# Minibinder variants against an Amphibacillus DUF2624 domain-containing protein

Target sequence: MNPFLKNIVRKKLTEVTPNELIIQARNYNVELTQVQAVQIVKILSRKDLDPFKKTDLASLLKQLEQITDQTTVKKAKIILNQFIKQYNVADWFY

Starting binder sequence: LFLFRSREEREGFREIFRIVERMDRMIRRLERNRERLTEEQREELERMFRRIREILMAVLGPEYGEEFERFRREYERIIRRLAQ

All structures and outcomes here were computed rather than measured, with each mutation's effect inferred from how the predicted complex scored.

## p.Asp24Glu, p.Leu30Ile and p.Ala58Gly

The binder's Asp24, in helix 1, hydrogen-bonded to target Asn2, while Leu30 and Ala58 made no stable target contact. This variant scored level with the starting design and was not kept. The longer Glu24 lay against target Met1 instead, and the other two positions stayed off the interface, suggesting that the hydrogen bond was dispensable.

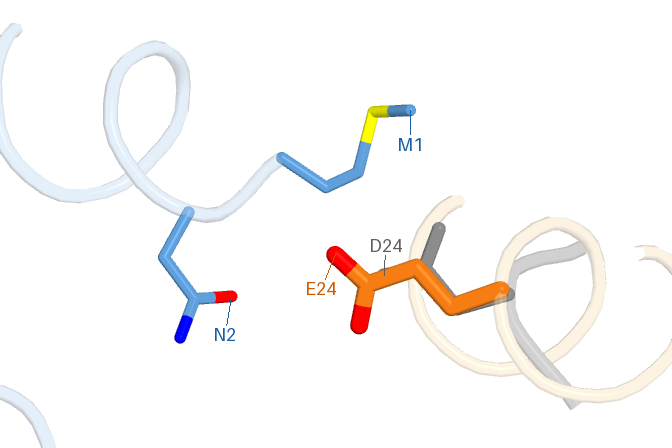
The p.Asp24Glu site with target Met1 and Asn2, showing the old side chain in gray, the new in orange and target residues in blue. Each close-up shows one of several predicted models, with close polar atoms joined by dashes; the text counts only contacts that most of the models share.

## p.Arg10Tyr and p.Phe13Tyr

In binder helix 1, Arg10 grazed target Gln24 and Tyr87, and Phe13 packed against target Ile8, Val9 and Tyr87. The pair scored far below the starting design. No reliable pose emerged; a hydroxyl may be costly in the nonpolar surroundings of Phe13, but neither mutation was isolated.

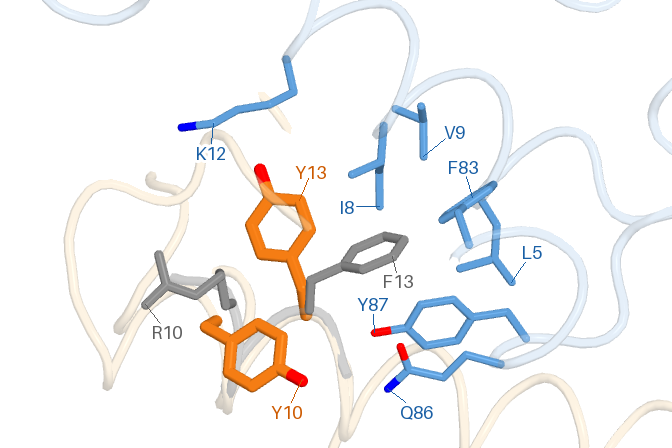
Mutations p.Phe13Tyr and p.Arg10Tyr with nearby target residues, including Ile8, Val9 and Tyr87.

## p.Glu67Leu

Glu67, in binder helix 3, touched target Phe4 and hydrogen-bonded to target Asn7. Leucine scored above the starting design, making this the best design so far. It gave up the hydrogen bond but touched both residues and added target Ile8 and Lys11. A hydrocarbon side chain probably suited this largely nonpolar patch better than a carboxylate.

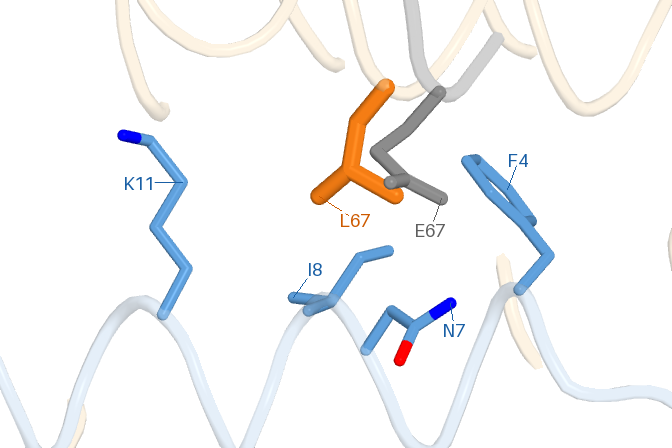
The p.Glu67Leu site beside target Phe4, Asn7, Ile8 and Lys11.

## p.Arg14Lys, p.Ile52Lys and p.Leu67Ile

Binder Arg14 rested on target Tyr87, Ile52 in helix 2 met target Phe4, and Leu67 covered target Phe4, Asn7, Ile8 and Lys11. The variant fell far below the best design so far. Ile67 kept the same partners, Lys14 only brushed target Gln86 and Tyr87, and Lys52 placed a charged side chain against target Phe4. That mismatch was a plausible, though unisolated, cause.

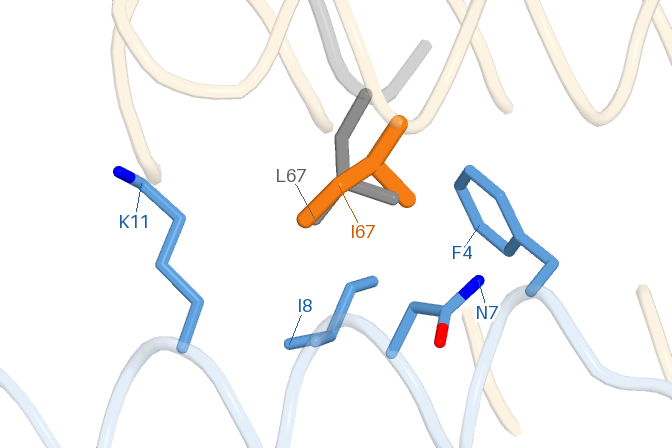
Mutation p.Leu67Ile among target Phe4, Asn7, Ile8 and Lys11.

## p.Phe2Val and p.Ile16Tyr

Phe2, in the binder's N-terminal loop, contacted target Leu21, Gln24, Tyr28 and Ile79; Ile16 in helix 1 skimmed target Phe4, Leu5 and Ile8. Together these mutations scored far below the best design so far. The pose became uncertain, perhaps because valine could not fill the ring's space, because tyrosine crowded the interface, or both.

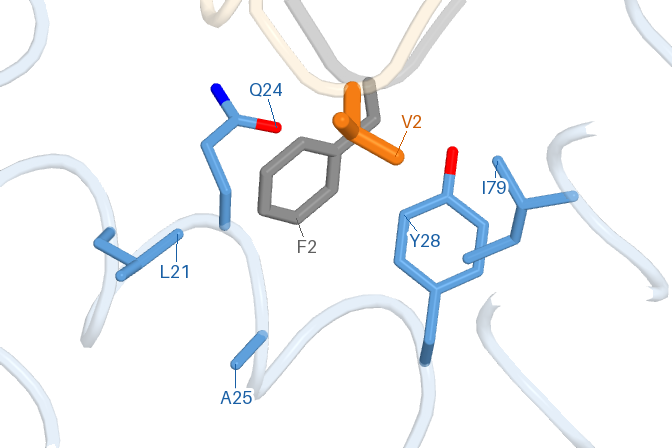
The p.Phe2Val site with target Leu21, Gln24, Ala25, Tyr28 and Ile79.

## p.Leu1Val

The binder's first residue leaned on target Phe83. Valine scored about the same as the best design so far and was not adopted. Val1 formed a backbone-to-backbone hydrogen bond with target Ile79, and binder Leu3 reached target Val9, so small rearrangements may have offset the lost packing.

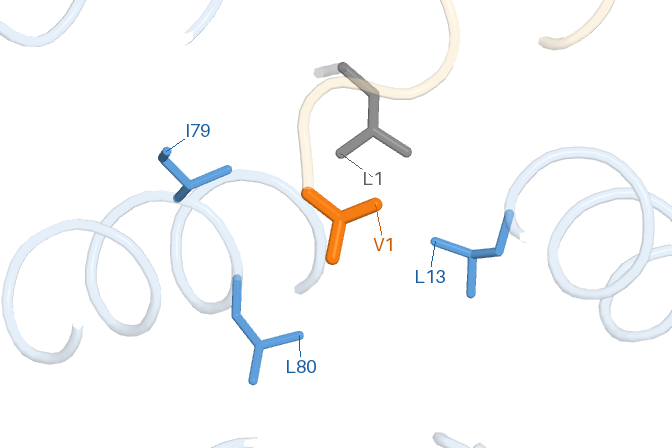
Mutation p.Leu1Val near target Leu13, Ile79 and Leu80, with the old binder overlaid on the new pose.

## p.Arg5Lys, p.Glu63Leu and p.Leu67Ile

Binder loop residue Arg5 formed a salt bridge with target Glu20, touched target Gln24 and sat near the like-charged target Lys12. Glu63 in helix 3 met target Lys11 but lay close to target Glu15, and Leu67 occupied the patch around target Phe4. The variant roughly tied the best design so far, which stayed in place. Lys5 preserved the salt bridge, Leu63 made only slight contact with Lys11, and Ile67 lost target Ile8. Isoleucine thus seemed tolerable here, pointing to the lysines in the earlier p.Ile52Lys variant.

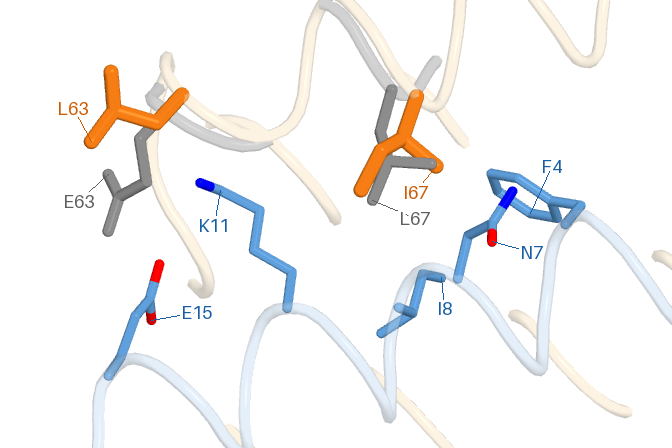
Mutations p.Leu67Ile and p.Glu63Leu with target Phe4, Asn7, Ile8, Lys11 and Glu15.

## p.Arg5Lys and p.Glu63Gln

Binder Arg5 again started out paired with target Glu20, and Glu63 against target Lys11, near the negative charge of target Glu15. This combination scored above the best design so far, and both mutations were carried forward. Lys5 held the salt bridge, while Gln63 stayed on Lys11 and hydrogen-bonded to Glu15. Trading repulsion for a hydrogen bond was a likely contributor, since leucine, which cannot form that bond, had brought no gain in the preceding combination.

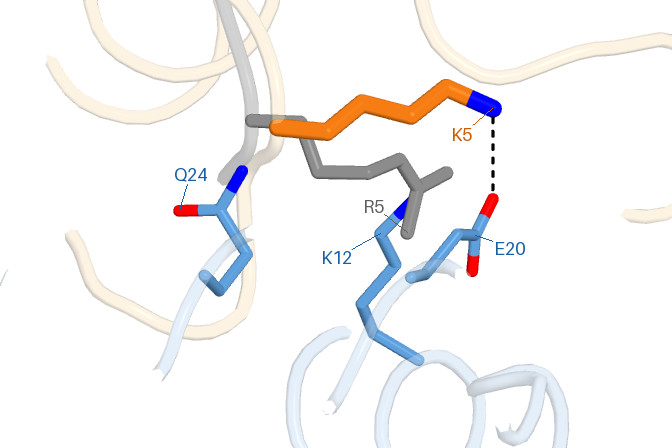
The p.Arg5Lys site with target Lys12, Glu20 and Gln24.

## p.Phe13Leu

The ring of binder Phe13 spanned target Ile8, Val9 and Tyr87. With leucine, the design scored below the best design so far. Leu13 retained only Tyr87, and binder Phe17 lost target Val89. Despite new contacts elsewhere, the smaller side chain apparently underfilled this site.

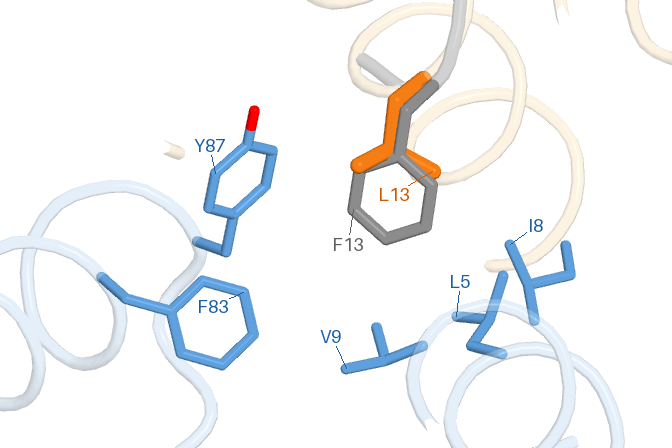
Mutation p.Phe13Leu amid target Leu5, Ile8, Val9, Phe83 and Tyr87.

## p.Ile52Val

Ile52, in binder helix 2, packed against target Phe4. Shortening it left the score essentially unchanged, and isoleucine was retained. Val52 still reached the ring, so the extra carbon seemed to matter little.

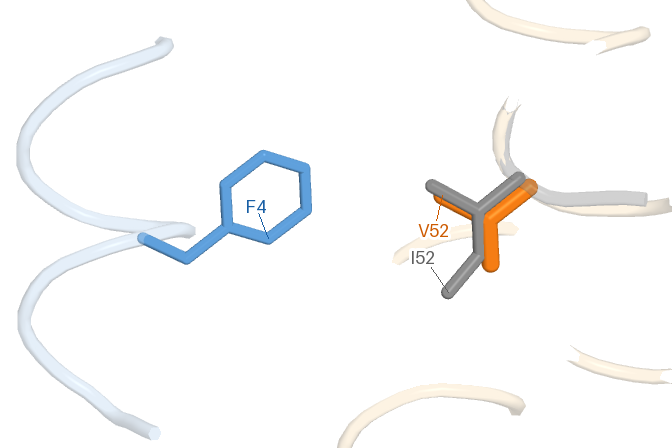
The p.Ile52Val site beside target Phe4.

## p.Lys5Met, p.Phe13Glu and p.Phe71Trp

Binder Lys5 paired with target Glu20, Phe13 covered target Ile8, Val9 and Tyr87, and Phe71 in helix 3 touched target Phe4. The result was a score far below the best design so far. Trp71 kept its partner, but Met5 could form no salt bridge, Glu13 had no lasting target contact, and the binder's loop contacts were reshuffled. Losing the charge pair and putting an acid in a nonpolar site probably both hurt.

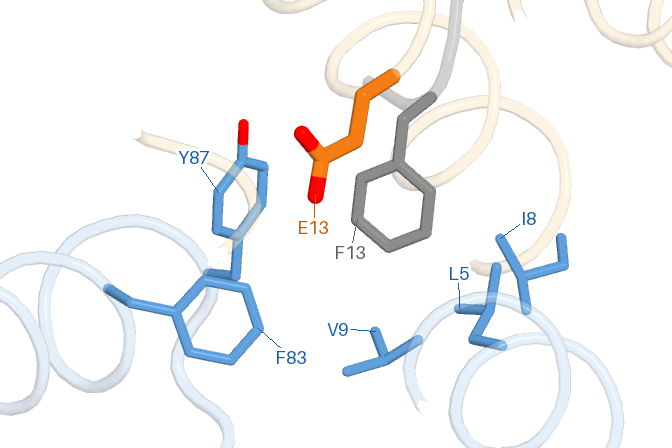
Mutation p.Phe13Glu with target Leu5, Ile8, Val9, Phe83 and Tyr87.

## p.Phe17Tyr, p.Tyr64Leu and p.Leu67Ile

Phe17, in binder helix 1, nestled among target Leu5, Tyr87, Val89 and Trp92. In helix 3, Tyr64 touched target Ile8 and Lys11 and hydrogen-bonded to target Glu15, while Leu67 met target Phe4, Asn7 and Ile8. This variant scored far below the best design so far. Tyr17 hydrogen-bonded to the Tyr87 backbone but packed only against Leu5, Leu64 kept only Lys11, and Ile67 exchanged Ile8 for Lys11. Poorer packing at two aromatic positions could explain the drop.

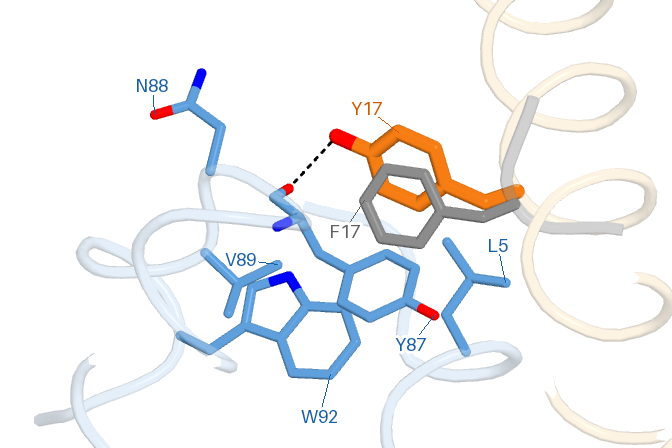
The p.Phe17Tyr site with target Leu5, Tyr87, Asn88, Val89 and Trp92.

## p.Arg14Met and p.Asp24Tyr

Binder Arg14 lay against target Tyr87, and Asp24 by now only grazed target Asn2. The two mutations scored below the best design so far. Met14 kept Tyr87 and Tyr24 packed against Asn2, while binder Leu56 gained target Ile8 and Leu67 lost it. These contacts did not clearly explain the decline.

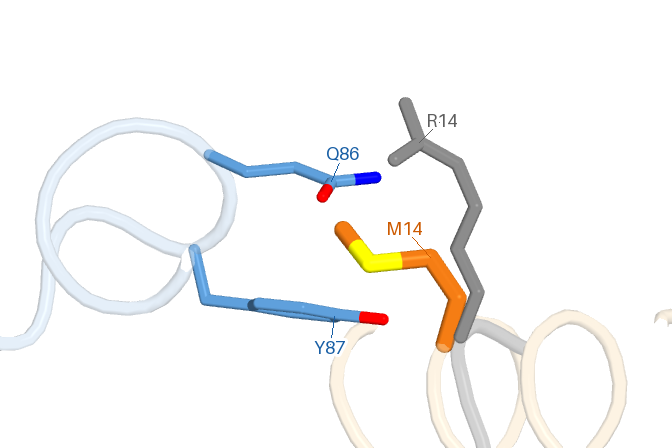
Mutation p.Arg14Met beside target Gln86 and Tyr87.

## p.Phe17Tyr

Here binder Phe17, with its contacts to target Leu5, Tyr87, Val89 and Trp92, was changed alone. Tyrosine scored below the best design so far. Only the Leu5 contact survived, suggesting that the pocket accommodated a hydroxyl poorly. The drop was smaller than in the triple variant, so p.Tyr64Leu or p.Leu67Ile had probably added to that loss.

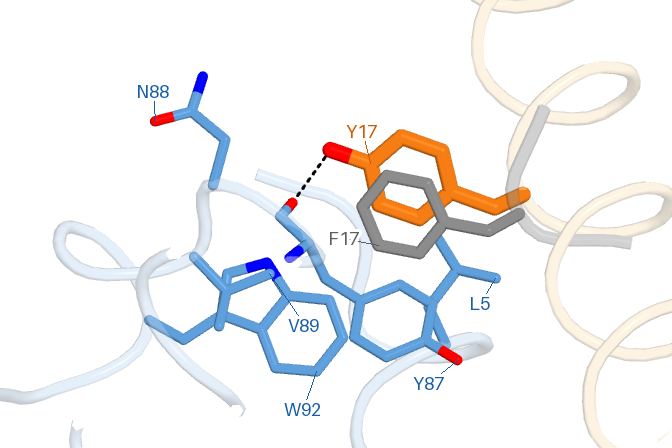
Mutation p.Phe17Tyr among target Leu5, Tyr87, Asn88, Val89 and Trp92.

## p.Phe13Trp and p.Val20Trp

Along binder helix 1, Phe13 contacted target Ile8, Val9 and Tyr87, and Val20 contacted target Asn2, Phe4 and Leu5. The double tryptophan variant landed far below the best design so far. The pose shifted: Trp13 kept only Tyr87, Trp20 stayed on Phe4 and Leu5, and binder Glu9 lost its salt bridge to target Lys12. The added bulk probably prevented the helix from seating as before.

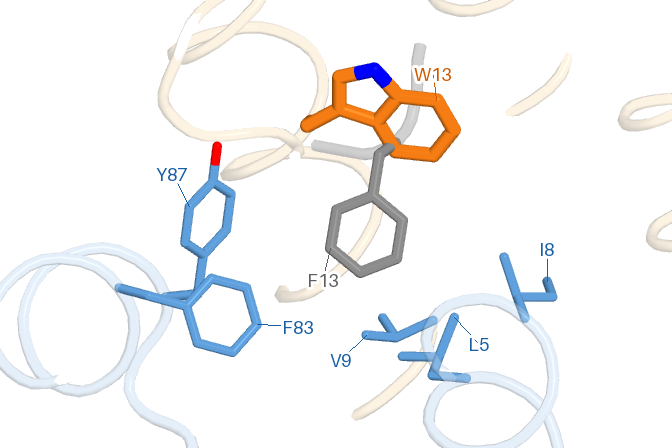
The p.Phe13Trp site with target Leu5, Ile8, Val9, Phe83 and Tyr87.

## p.Leu3Pro, p.Arg14Gln and p.Arg34Gly

Binder loop residue Leu3 touched target Leu13, Arg14 touched target Tyr87, and Arg34 sat in a loop without stable target contacts. This variant scored above the best design so far, and all three mutations were kept. Pro3 met target Lys12, Leu13 and Phe83, while binder Phe2 gained target Leu13 and Val16. Gln14 stayed on Tyr87, and Gly34 remained off the interface. Proline may have stiffened the loop in a favorable shape, though its contribution was not isolated.

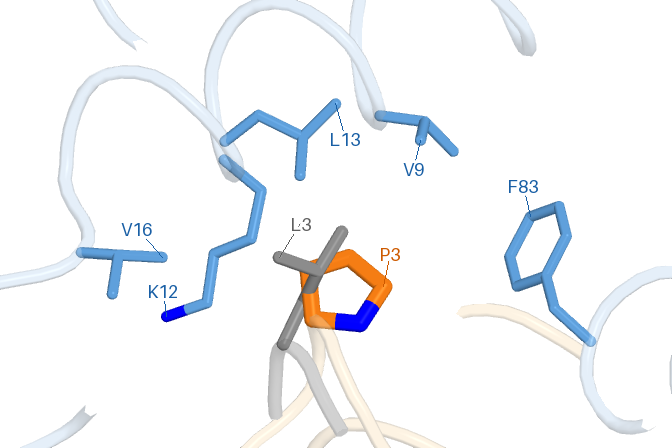
Mutation p.Leu3Pro with target Val9, Lys12, Leu13, Val16 and Phe83.

## p.Glu9Arg, p.Phe13Trp and p.Tyr75Asn

Binder Glu9 formed a salt bridge with target Lys12, Phe13 packed against target Leu5, Ile8, Val9 and Tyr87, and Tyr75 brushed target Met1. These mutations scored far below the best design so far. Arg9 put a positive charge near Lys12, Trp13 kept only Ile8 and Val9, and the binder's N-terminal loop shed contacts; Asn75 still brushed Met1. Charge repulsion and an oversized ring were both plausible causes.

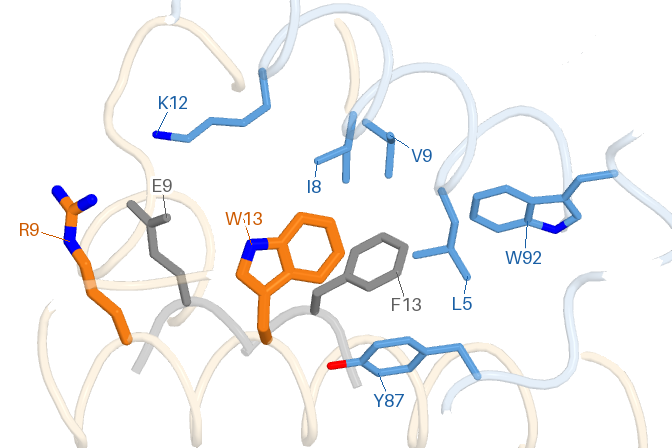
Mutations p.Phe13Trp and p.Glu9Arg with nearby target residues, including Ile8, Val9, Lys12 and Tyr87.

## What the predictions favor

The best design overall carried p.Leu3Pro, p.Arg5Lys, p.Arg14Gln, p.Arg34Gly, p.Glu63Gln and p.Glu67Leu. It scored far above the start, with a confidently predicted interface.

Final binder sequence: LFPFKSREEREGFQEIFRIVERMDRMIRRLERNGERLTEEQREELERMFRRIREILMAVLGPQYGELFERFRREYERIIRRLAQ

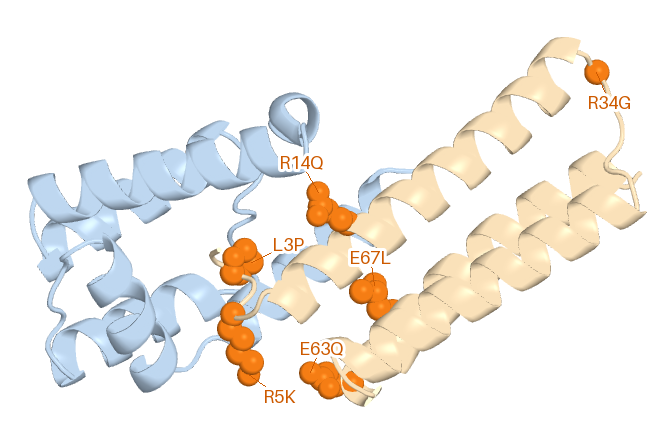
The whole final complex, with the target in pale blue, the binder in pale orange and side chains that differ from the start as orange spheres.

The predictions favored a closely fitted hydrophobic core. Binder Phe13 and Phe17 covered target Leu5, Ile8, Val9, Tyr87, Val89 and Trp92, and every variant replacing either scored lower. Target Phe4 was best surrounded by nonpolar side chains: binder Val20, Ile52 (or valine), Leu56, Leu67 and Phe71. In the binder's loop, Phe2 and Pro3 covered target Leu13, Val16, Ile79 and Phe83.

Around this core, the predictions favored complementary polar groups: an acid at binder position 9 for target Lys12, a base at position 5 for target Glu20, and Gln63 and Tyr64 as hydrogen-bond donors to target Glu15. They argued against shrinking Phe13 or adding a hydroxyl to Phe17. On evidence from combined mutations only, they also disfavored shrinking Phe2, tryptophan at binder positions 13 and 20, charges at positions 13 and 52, and like charges facing target Lys12 or Glu15.